# Fitting a minibinder to a sulphohydrolase C-terminal domain

A binder for this site has to cover exposed aromatic and aliphatic side chains while accommodating the charged groups and backbone atoms scattered among them. Burying nonpolar surface is useful, but a polar group that loses its water needs a new partner. The target was an N-sulphoglucosamine sulphohydrolase C-terminal domain-containing protein from Protostomia, and the binder was a helical miniprotein of 91 residues. All structures and outcomes described here are model predictions, and none has been tested in an experiment.

Target sequence: MFPEPAIDTRAVFASHTHHEVTMYYPMRAVRTKRYKLIHNLNYKMPFPIDQDFYISPSFQDLLNRTQAKEPLNWYKTLEQYYYRDEWELFDLKKDADELHNLVTVQSYQEVLSDLKKRLFDWQMVTSDPWLCAPGGILEATGRFKKHPQCLPLHNLH

Starting binder: RPLFPSPGEQVFLLFSYRASLPPAQARQHLGDLRPSPKFQEAFLDFVRRAPSVEYARRLARVLEETFREAGYDGEDFRRFIRRIERALRER

The two are predicted to dock like this:
Amino acid sequence: MFPEPAIDTRAVFASHTHHEVTMYYPMRAVRTKRYKLIHNLNYKMPFPIDQDFYISPSFQDLLNRTQAKEPLNWYKTLEQYYYRDEWELFDLKKDADELHNLVTVQSYQEVLSDLKKRLFDWQMVTSDPWLCAPGGILEATGRFKKHPQCLPLHNLH
Amino acid sequence: RPLFPSPGEQVFLLFSYRASLPPAQARQHLGDLRPSPKFQEAFLDFVRRAPSVEYARRLARVLEETFREAGYDGEDFRRFIRRIERALRER
């Protein structure tokens, strides 16, 4: 029997910022083999939906069933699709469909802290201005080039 | 406020959100707002499918005011407004 490594050191990073207004939902994510951490930077707004999917008979049936409070044959609810937490942590081994956000679960706080650090480090290395969002913006140009800083958005005029 | 917005309705939620932000934050979060062909088709679909004509007409009025205030008053924009008005009449 060959044991799996005790620590999964490999990580994959994803960045999504879309310019088209109907699909705007900036996201940053880090995923290891087992865990996925997502930062939803526009979480106060409903998650966007593609127009072609929205008008499809399949999606319209989900809408009608949800309004009638009938059972869905979908793995999530419309509430789960449209309304997401600022931070989402998933255990992909136990929850492949990403239905149970673990960010408030005590036993996952070390994983959460580790993945937040990995995501922060990646955003620093790539000079991602979204590192400091939603409350600020990363300034990494001009006088800040050697020492990038998060500046409050109210003072960035 | 719709609980499960269409793509056409989503844009008005973003307008309200953008208007509530300081200018620097608005520039970071929302980028270039424009009546692209994709947005125009999504909004026309909303007008055709909305549960009430009054609701669709109110959002169309907000859309027109928002884009005029942003400086969109060229022929392409006026053509889009005429398409909206036609879709409302055909309800």
């Amino acid at each position: 029997m060959f044991p799996e490594p005790a620590i999964d050191t490999r990580a994959v990073f994803a960045s999504h910022t879309h310019h088209e207004v109907t699909m705007y939902y900036p996201m940053r994510a880090v995923r290891t083999k087992r865990y996925k951490l997502i930062h939803n930077l526009n979480y106060k707004m409903p998650f966007p939906i593609d127009q072609d999917f929205y008008i499809s008979p399949s999606f319209q049936d989900l809408l009608n069933r949800t309004q009638a409070k009938e059972p869905l044959n979908w793995y999530k609810t419309l509430e789960q699709y449209y309304y997401r937490d600022e931070w989402e942590l998933f255990d992909l081994k136990k929850d492949a469909d990403e239905l149970h956000n673990l960010v408030t679960v005590q036993s996952y706080q070390e994983v959460l802290s580790d993945l937040k650090k990995r995501l922060f480090d990646w955003q620093m290395v790539t000079s991602d201005p979204w590192l400091c969002a939603p409350g600020g913006i990363l300034e990494a140009t001009g006088r800040f080039k050697k020492h990038p800083q998060c500046l409050p958005l109210h003072n960035l005029h | 406020r719709p609980l499960f917005p269409s793509p056409g309705e989503q844009v008005f939620l973003l307008f309200s959100y953008r208007a509530s932000l300081p200018p620097a934050q608005a520039r970071q979060h929302l980028g270039d707002l424009r009546p692209s062909p994709k947005f125009q088709e999504a909004f026309l679909d909303f007008v055709r499918r909305a549960p009430s004509v009054e609701y669709a007409r109110r959002l169309a009025r907000v859309l027109e005011e928002t884009f005029r205030e942003a400086g969109y008053d060229g022929e392409d924009f006026r053509r889009f407004i005429r398409r909206i008005e036609r879709a409302l009449r055909e309800r």

In the starting model, the binder's N-terminal loop lay against a tyrosine-rich patch of the target. Its first helix ran past target Met45 and Pro46, its second reached Tyr24 and Trp130, and its third approached Glu20 and Val21. Each mutant was made from the working design, meaning the best design up to that point, and compared with it.

## K38R/E90R

Binder Lys38, in the third helix, rested against target Glu20, while Glu90, in the last helix, had no persistent contact. Replacing both with arginine was computed to be favorable, and the pair entered the working design.

Arg38 formed a salt bridge with target Asp50 and Arg90 stayed off the interface, while binder Leu13 and Leu14 lost their packing on target Met45. Arginine's long reach plausibly suited this acidic area, but both mutations made the binder more positive, and neither can be credited alone.

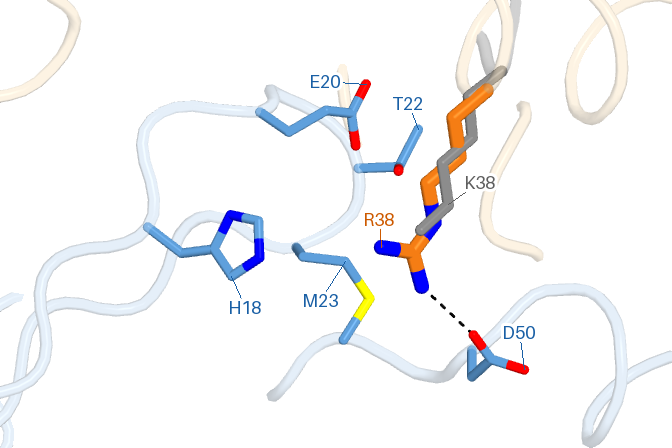
K38R is shown with target Glu20, Thr22 and Asp50, with the old side chain in gray, the new one in orange and target residues in blue, as in all the close-ups. Throughout, dashed lines are the polar contacts of just the one model drawn; the text goes by what most predictions agree on, which may be fewer bonds.

## F4P

Phe4, in the binder's N-terminal loop, sat among target Leu63, Thr66, Leu78, Glu79, Tyr82 and Tyr83. Proline here was computed to be strongly unfavorable.

The mutant could not be placed reliably on the target. Proline's small ring probably left this largely hydrophobic pocket unfilled, and it may also have constrained the loop.

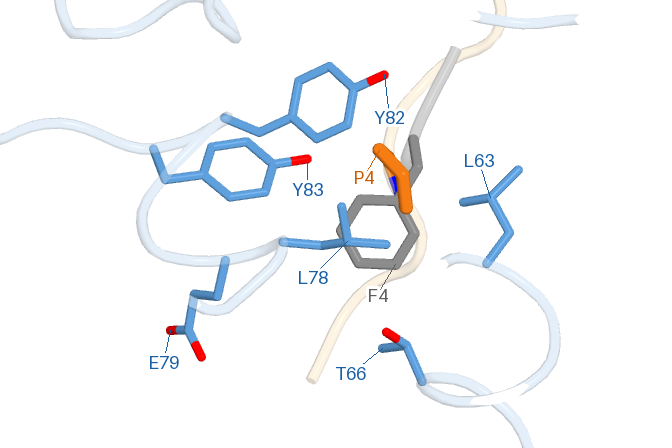
F4P is shown with target Leu63, Thr66, Leu78, Glu79, Tyr82 and Tyr83.

## S6I/F39M

Binder Ser6, in the same loop, touched target Tyr54, and Phe39, in the third helix, packed against target Val21 and Thr22. The double mutant was computed to be highly unfavorable.

No dependable binding geometry emerged. A branched isoleucine might have crowded the loop, or a flexible methionine might have packed less well than the ring, but the two effects could not be separated.

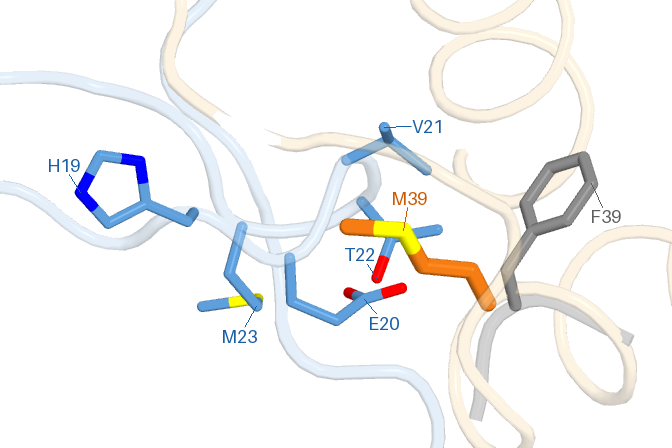
F39M is shown near target Glu20, Val21 and Thr22, with the mutant laid onto the earlier design's pose.

## F4S

This mutation put serine in place of the binder ring that lay between target Leu63, Leu78, Tyr82 and Tyr83. The change was computed to be very unfavorable.

Again the model found no convincing placement. Serine lacks proline's backbone restriction, so the loss of a large nonpolar side chain was the simplest explanation for both results.

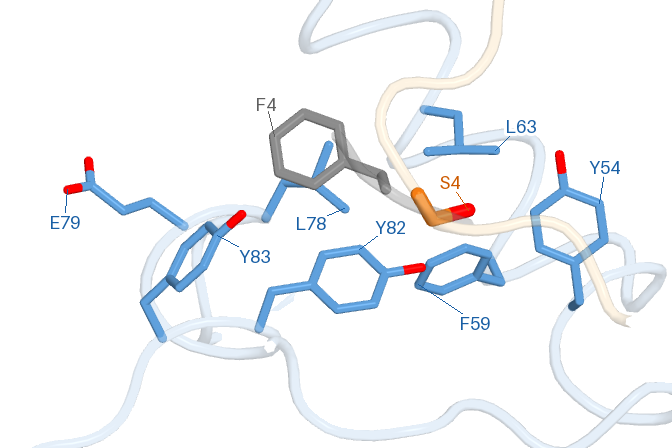
F4S is shown with target Tyr54, Leu63, Leu78, Tyr82 and Tyr83.

## F4Y/S36A

Here the pocket-bound Phe4 gained a hydroxyl, while binder Ser36, a loop residue hydrogen-bonded to target Glu20, lost one. Together they were computed to be unfavorable by a wide margin.

The binder shifted on the target. Tyr4 kept Leu78, Tyr82 and Tyr83 but lost Leu63, Thr66 and Glu79, and Ala36 made no lasting contact. The pocket may have had little room for a hydroxyl, although the missing serine hydrogen bond could also have contributed.

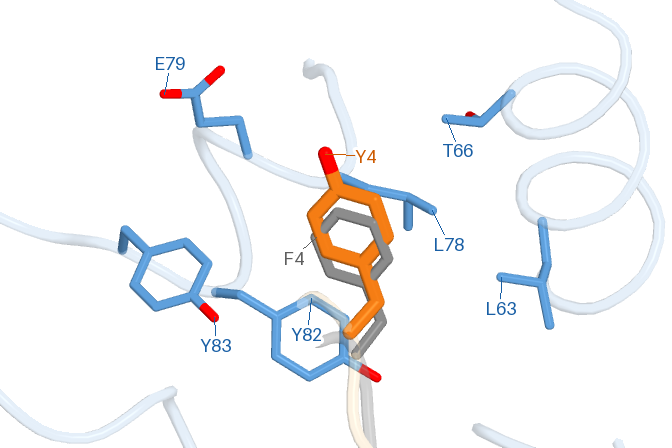
F4Y is shown with target Leu63, Thr66, Leu78, Tyr82 and Tyr83.

## Y17I

Tyr17, in the binder's first helix, lay against target Lys44 and Met45. Isoleucine was computed to be severely unfavorable.

The mutant's position on the target became uncertain. A flat ring can cover both methionine and the aliphatic stem of lysine, and the shorter, branched isoleucine presumably could not reach across them.

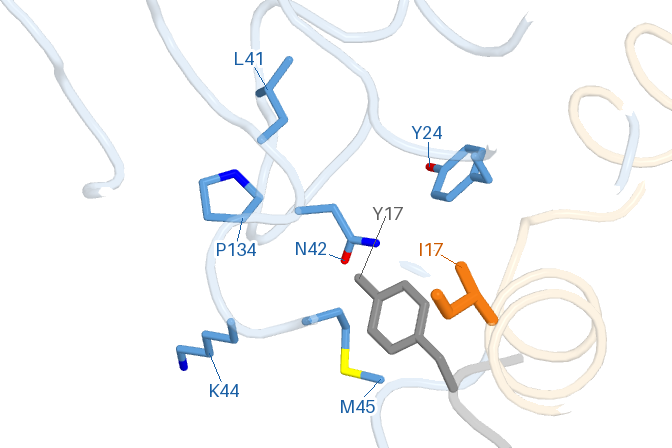
Y17I is shown with target Asn42, Lys44 and Met45.

## Y55K

Binder Tyr55, in the fourth helix, had no regular contact with the target. Lysine at this position was computed to be favorable and was carried forward.

Lys55 also stayed clear of the target, and the only added contact was between binder Arg38 and target Thr22. The contacts did not explain the gain, which may have come indirectly from charge or the binder's own fold.

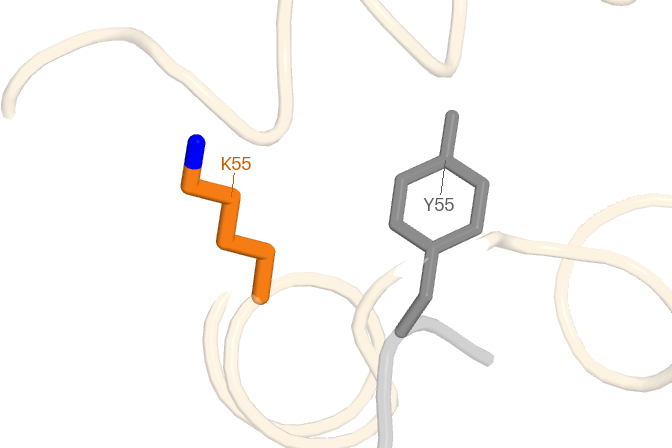
Y55K is shown with the old binder laid onto the new pose, and no target residue is close enough to be drawn.

## R18W

Arg18, in the binder's first helix, packed against target Tyr24. The tryptophan mutant was computed to be favorable, and it became the working design.

Trp18 kept the same partner. Elsewhere, binder Leu33 gained contact with target Glu20, and binder Asp32 lost a hydrogen bond to Tyr24. A broad, rigid indole probably covered the tyrosine better than flexible arginine, without placing a charge against it.

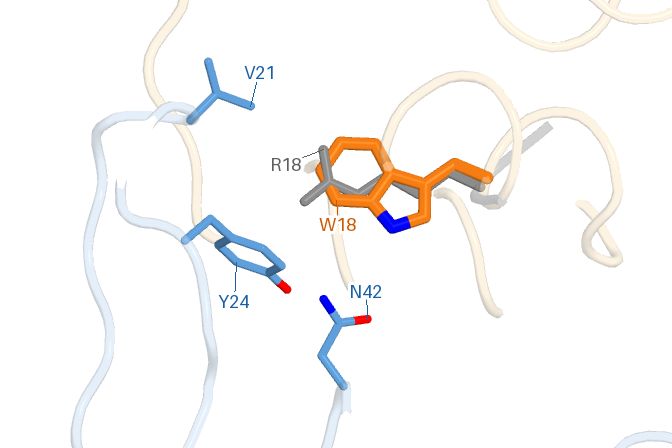
R18W is shown with target Val21, Tyr24 and Asn42.

## R34M

Binder Arg34, in the loop after the second helix, packed on target His19 and shared a main-chain hydrogen bond with it. Methionine was computed to be neutral and was not retained.

Both interactions survived, though binder Leu33 lost touch with target Glu20. Evidently the backbone and an aliphatic stem sufficed here without the positive charge.

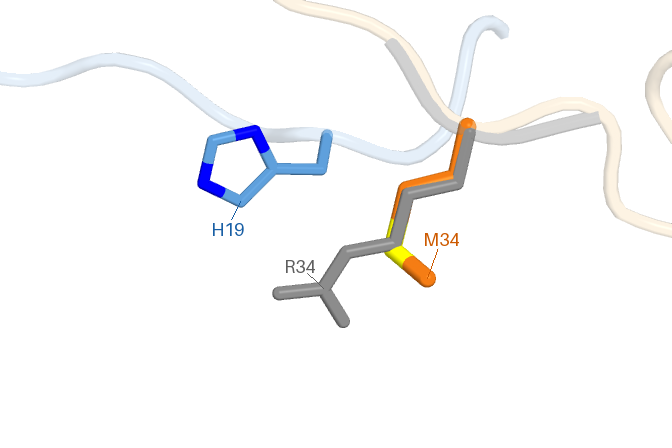
R34M is shown with target His19.

## Q28I

Gln28, in the binder's second helix, hydrogen-bonded to the backbone of target Pro129 and packed against Trp130 and Ile137. With isoleucine, the computed outcome was essentially unchanged, so glutamine stayed.

Ile28 touched only Trp130. Binder Phe4 also lost contact with target Tyr83, as did binder Phe15 with target Val21. The glutamine's hydrogen bond appeared dispensable, perhaps because water competed for it.

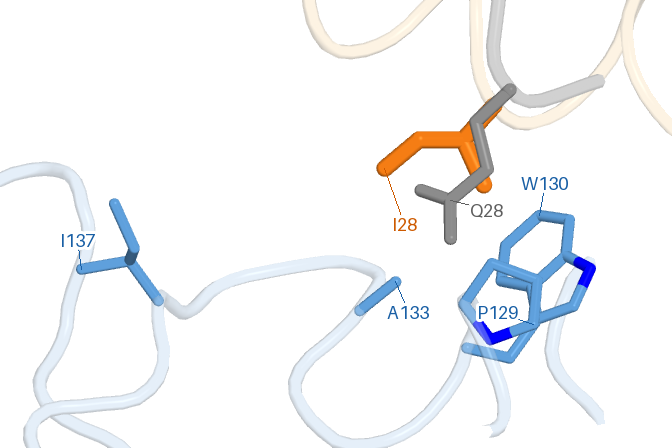
Q28I is shown with target Pro129, Trp130 and Ile137.

## P5S/F39L

Binder Pro5 packed between target Pro46 and Tyr82, with a hydrogen bond from its backbone to the tyrosine, and Phe39 now touched only target Val21. This combination was computed to be strongly unfavorable.

No trustworthy complex was predicted. Serine would remove both the ring's packing and its restraint on the loop, a plausible cause, but the leucine's share remained unknown.

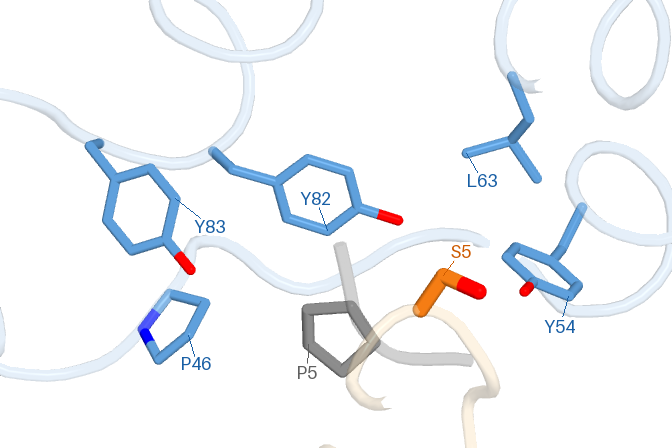
P5S is shown near target Pro46, Tyr54 and Tyr82, with the mutant laid onto the earlier design's pose.

## L14N/Q28V

Leu14, in the binder's first helix, contacted target Tyr24 and Met45, while Gln28 still met Pro129, Trp130 and Ile137. The pair was computed to be about neutral and was set aside.

Asn14 kept Met45 and hydrogen-bonded to target Asn42, and Val28 packed on Pro129 and Trp130. Binder Trp18 also bonded to Asn42, Gln25 bonded to the backbone of target Pro134, and Gln10 reached target Phe47, while Leu33 lost Glu20. The new polar interactions may merely have repaid the lost packing and the cost of shedding water.

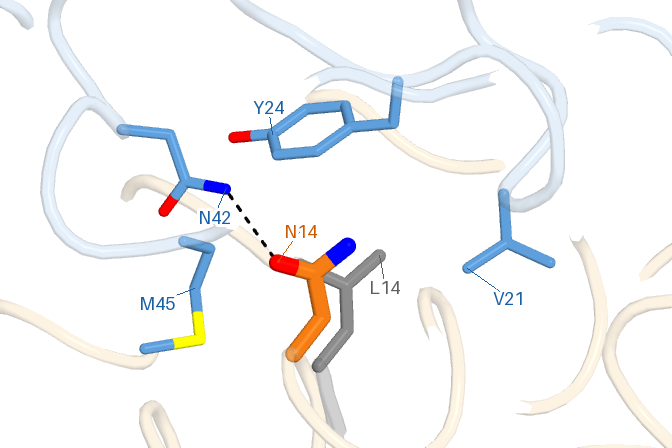
L14N is shown with target Tyr24, Asn42 and Met45.

## L3F

Binder Leu3 leaned on target Tyr83 and hydrogen-bonded to it through the main chain. Phenylalanine made no appreciable computed difference and was not adopted.

The hydrogen bond remained but the packing disappeared, suggesting that the backbone mattered more than the side chain here.

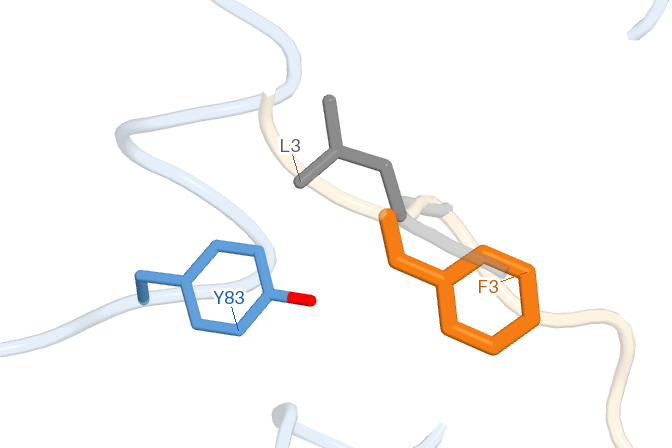
L3F is shown with target Tyr83.

## A24V

Ala24, in the binder's second helix, only grazed target Ile137 and Leu156. Valine was computed to be neutral, leaving the working design as it was.

Val24 made no consistent contact, so its extra nonpolar surface apparently found nothing to cover.

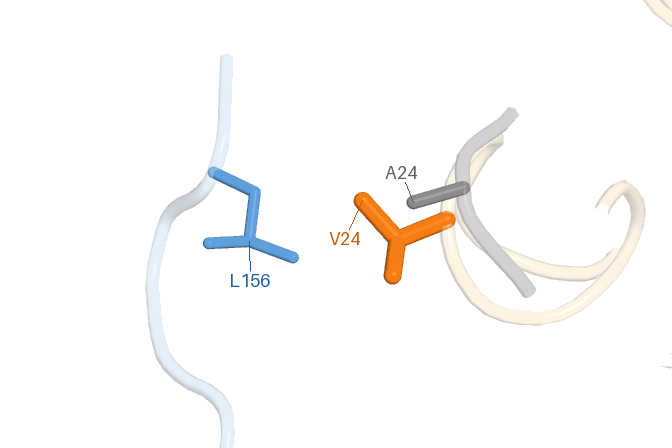
A24V is shown with target Leu156.

## P5E

This time binder Pro5, lying between target Pro46 and Tyr82, was changed alone. Glutamate was computed to be unfavorable.

Glu5 only brushed Pro46, Tyr54, Tyr82 and Tyr83, and the hydrogen bond to Tyr82 was gone. Binder Gln10 also lost its bond to the Pro46 backbone. New contacts from binder Arg1, Phe4 and Leu13, with target Tyr83, Tyr54 and Met45 respectively, did not compensate. As the serine mutant had suggested, a compact, rigid ring probably suited this spot better than a flexible polar side chain.

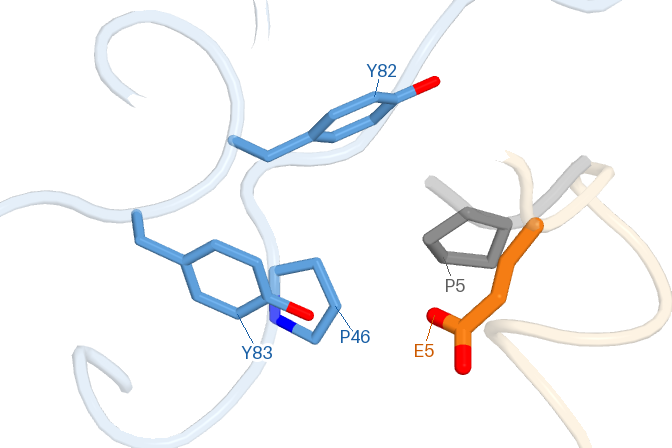
P5E is shown with target Pro46, Tyr82 and Tyr83.

## P22V/Q25R

Binder Pro22, in the loop before the second helix, lightly touched target Leu156, and Gln25, within that helix, packed on Leu153. Changing both was computed to be heavily unfavorable.

Val22 formed a main-chain hydrogen bond with Leu153 and packed on Leu153, His154 and Asn155, while Arg25 contacted Leu151 and Leu153. However, binder Leu13, Tyr17 and Asp32 lost their packing on target Pro46, Lys44 and Tyr24, respectively. Engaging the target's C-terminal tail may have come at the expense of the central interface, though neither mutation was tested alone.

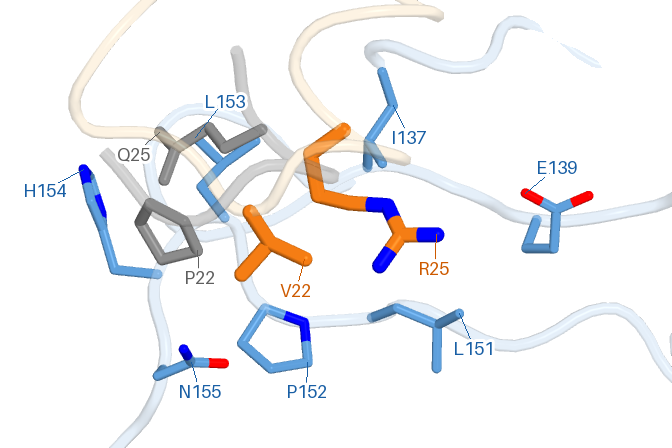
P22V and Q25R are shown with target Leu151, Leu153, His154 and Asn155.

## P2V

Binder Pro2 made only a glancing contact with target Tyr83. The computed effect of valine was negligible, and proline was kept.

Val2 was just as marginal, consistent with a position outside the closely fitted part of the loop.

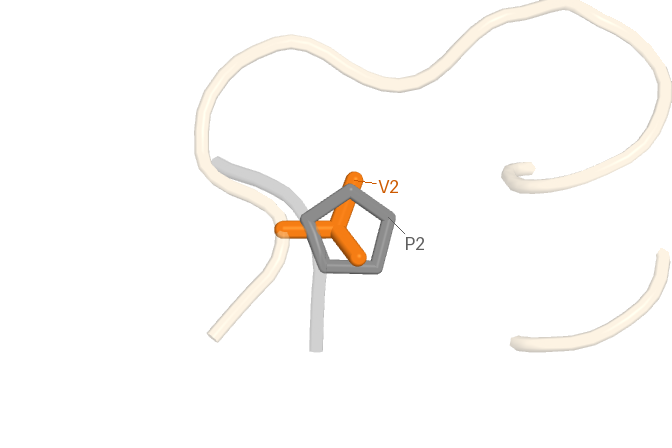
P2V is shown with no target residue close enough to be drawn.

## F15I/F39N

Binder Phe15, in the first helix, and Phe39, in the third, both packed on target Val21. Replacing them was computed to be roughly neutral, and the mutations were not carried forward.

Ile15 left the interface, whereas Asn39 hydrogen-bonded to the backbone of target His19 and Val21 and packed on Glu20 and Val21. Binder Leu13, Leu14 and Asp32 lost packing on target Pro46, Met45 and Tyr24, respectively. The amide's bonds may have offset these losses. Phe39 was therefore replaceable in this context, which cast some suspicion on S6I and P5S in the earlier pairs without isolating either.

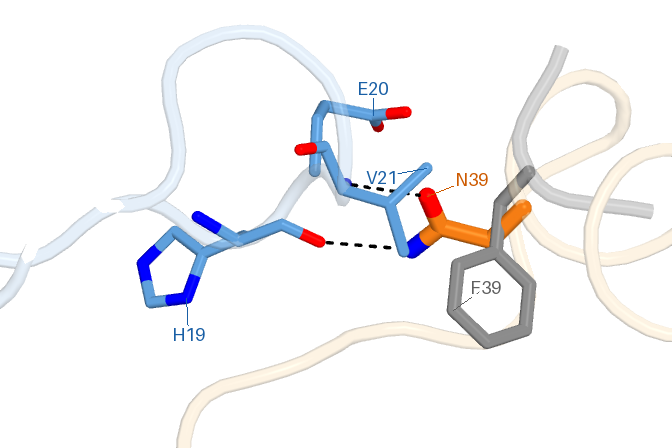
F39N is shown with target His19, Glu20 and Val21.

## The final design

The best design overall carried R18W/K38R/Y55K/E90R. It was computed to be far more favorable than the start, and its interface was predicted with confidence. In this model binder Arg38 lay against target Glu20 and Thr22, without the earlier salt bridge to Asp50.

Final binder: RPLFPSPGEQVFLLFSYWASLPPAQARQHLGDLRPSPRFQEAFLDFVRRAPSVEKARRLARVLEETFREAGYDGEDFRRFIRRIERALRRR

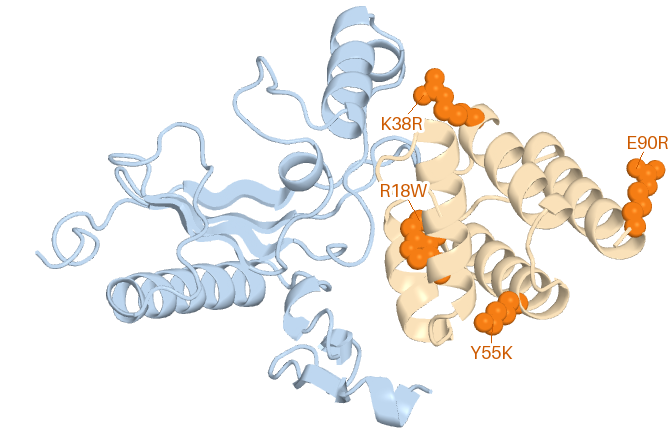
The whole final complex is shown with the target in pale blue, the binder in pale orange and the side chains that differ from the start as orange spheres.

## What this target wants from a binder

The predictions favored rings at the main packing sites: binder Phe4 in the pocket formed by target Leu63, Leu78, Tyr82 and Tyr83, Pro5 between target Pro46 and Tyr82, Tyr17 across target Lys44 and Met45, and Trp18 on target Tyr24. They also favored added positive charge, with arginine at binder position 38 near acidic target residues, although that mutation was never isolated and the basic residues at 55 and 90 made no direct contact.

Binder positions 3 and 34 seemed to contribute mainly backbone hydrogen bonds, and positions 2, 24 and 28 tolerated small aliphatic side chains. Asparagine was accepted at 14 and 39, each in a double mutant where it found a hydrogen-bonding partner. The models argued against shrinking Phe4, making Pro5 polar, shortening Tyr17 to isoleucine, or gaining contacts on the target's tail while loosening the central interface.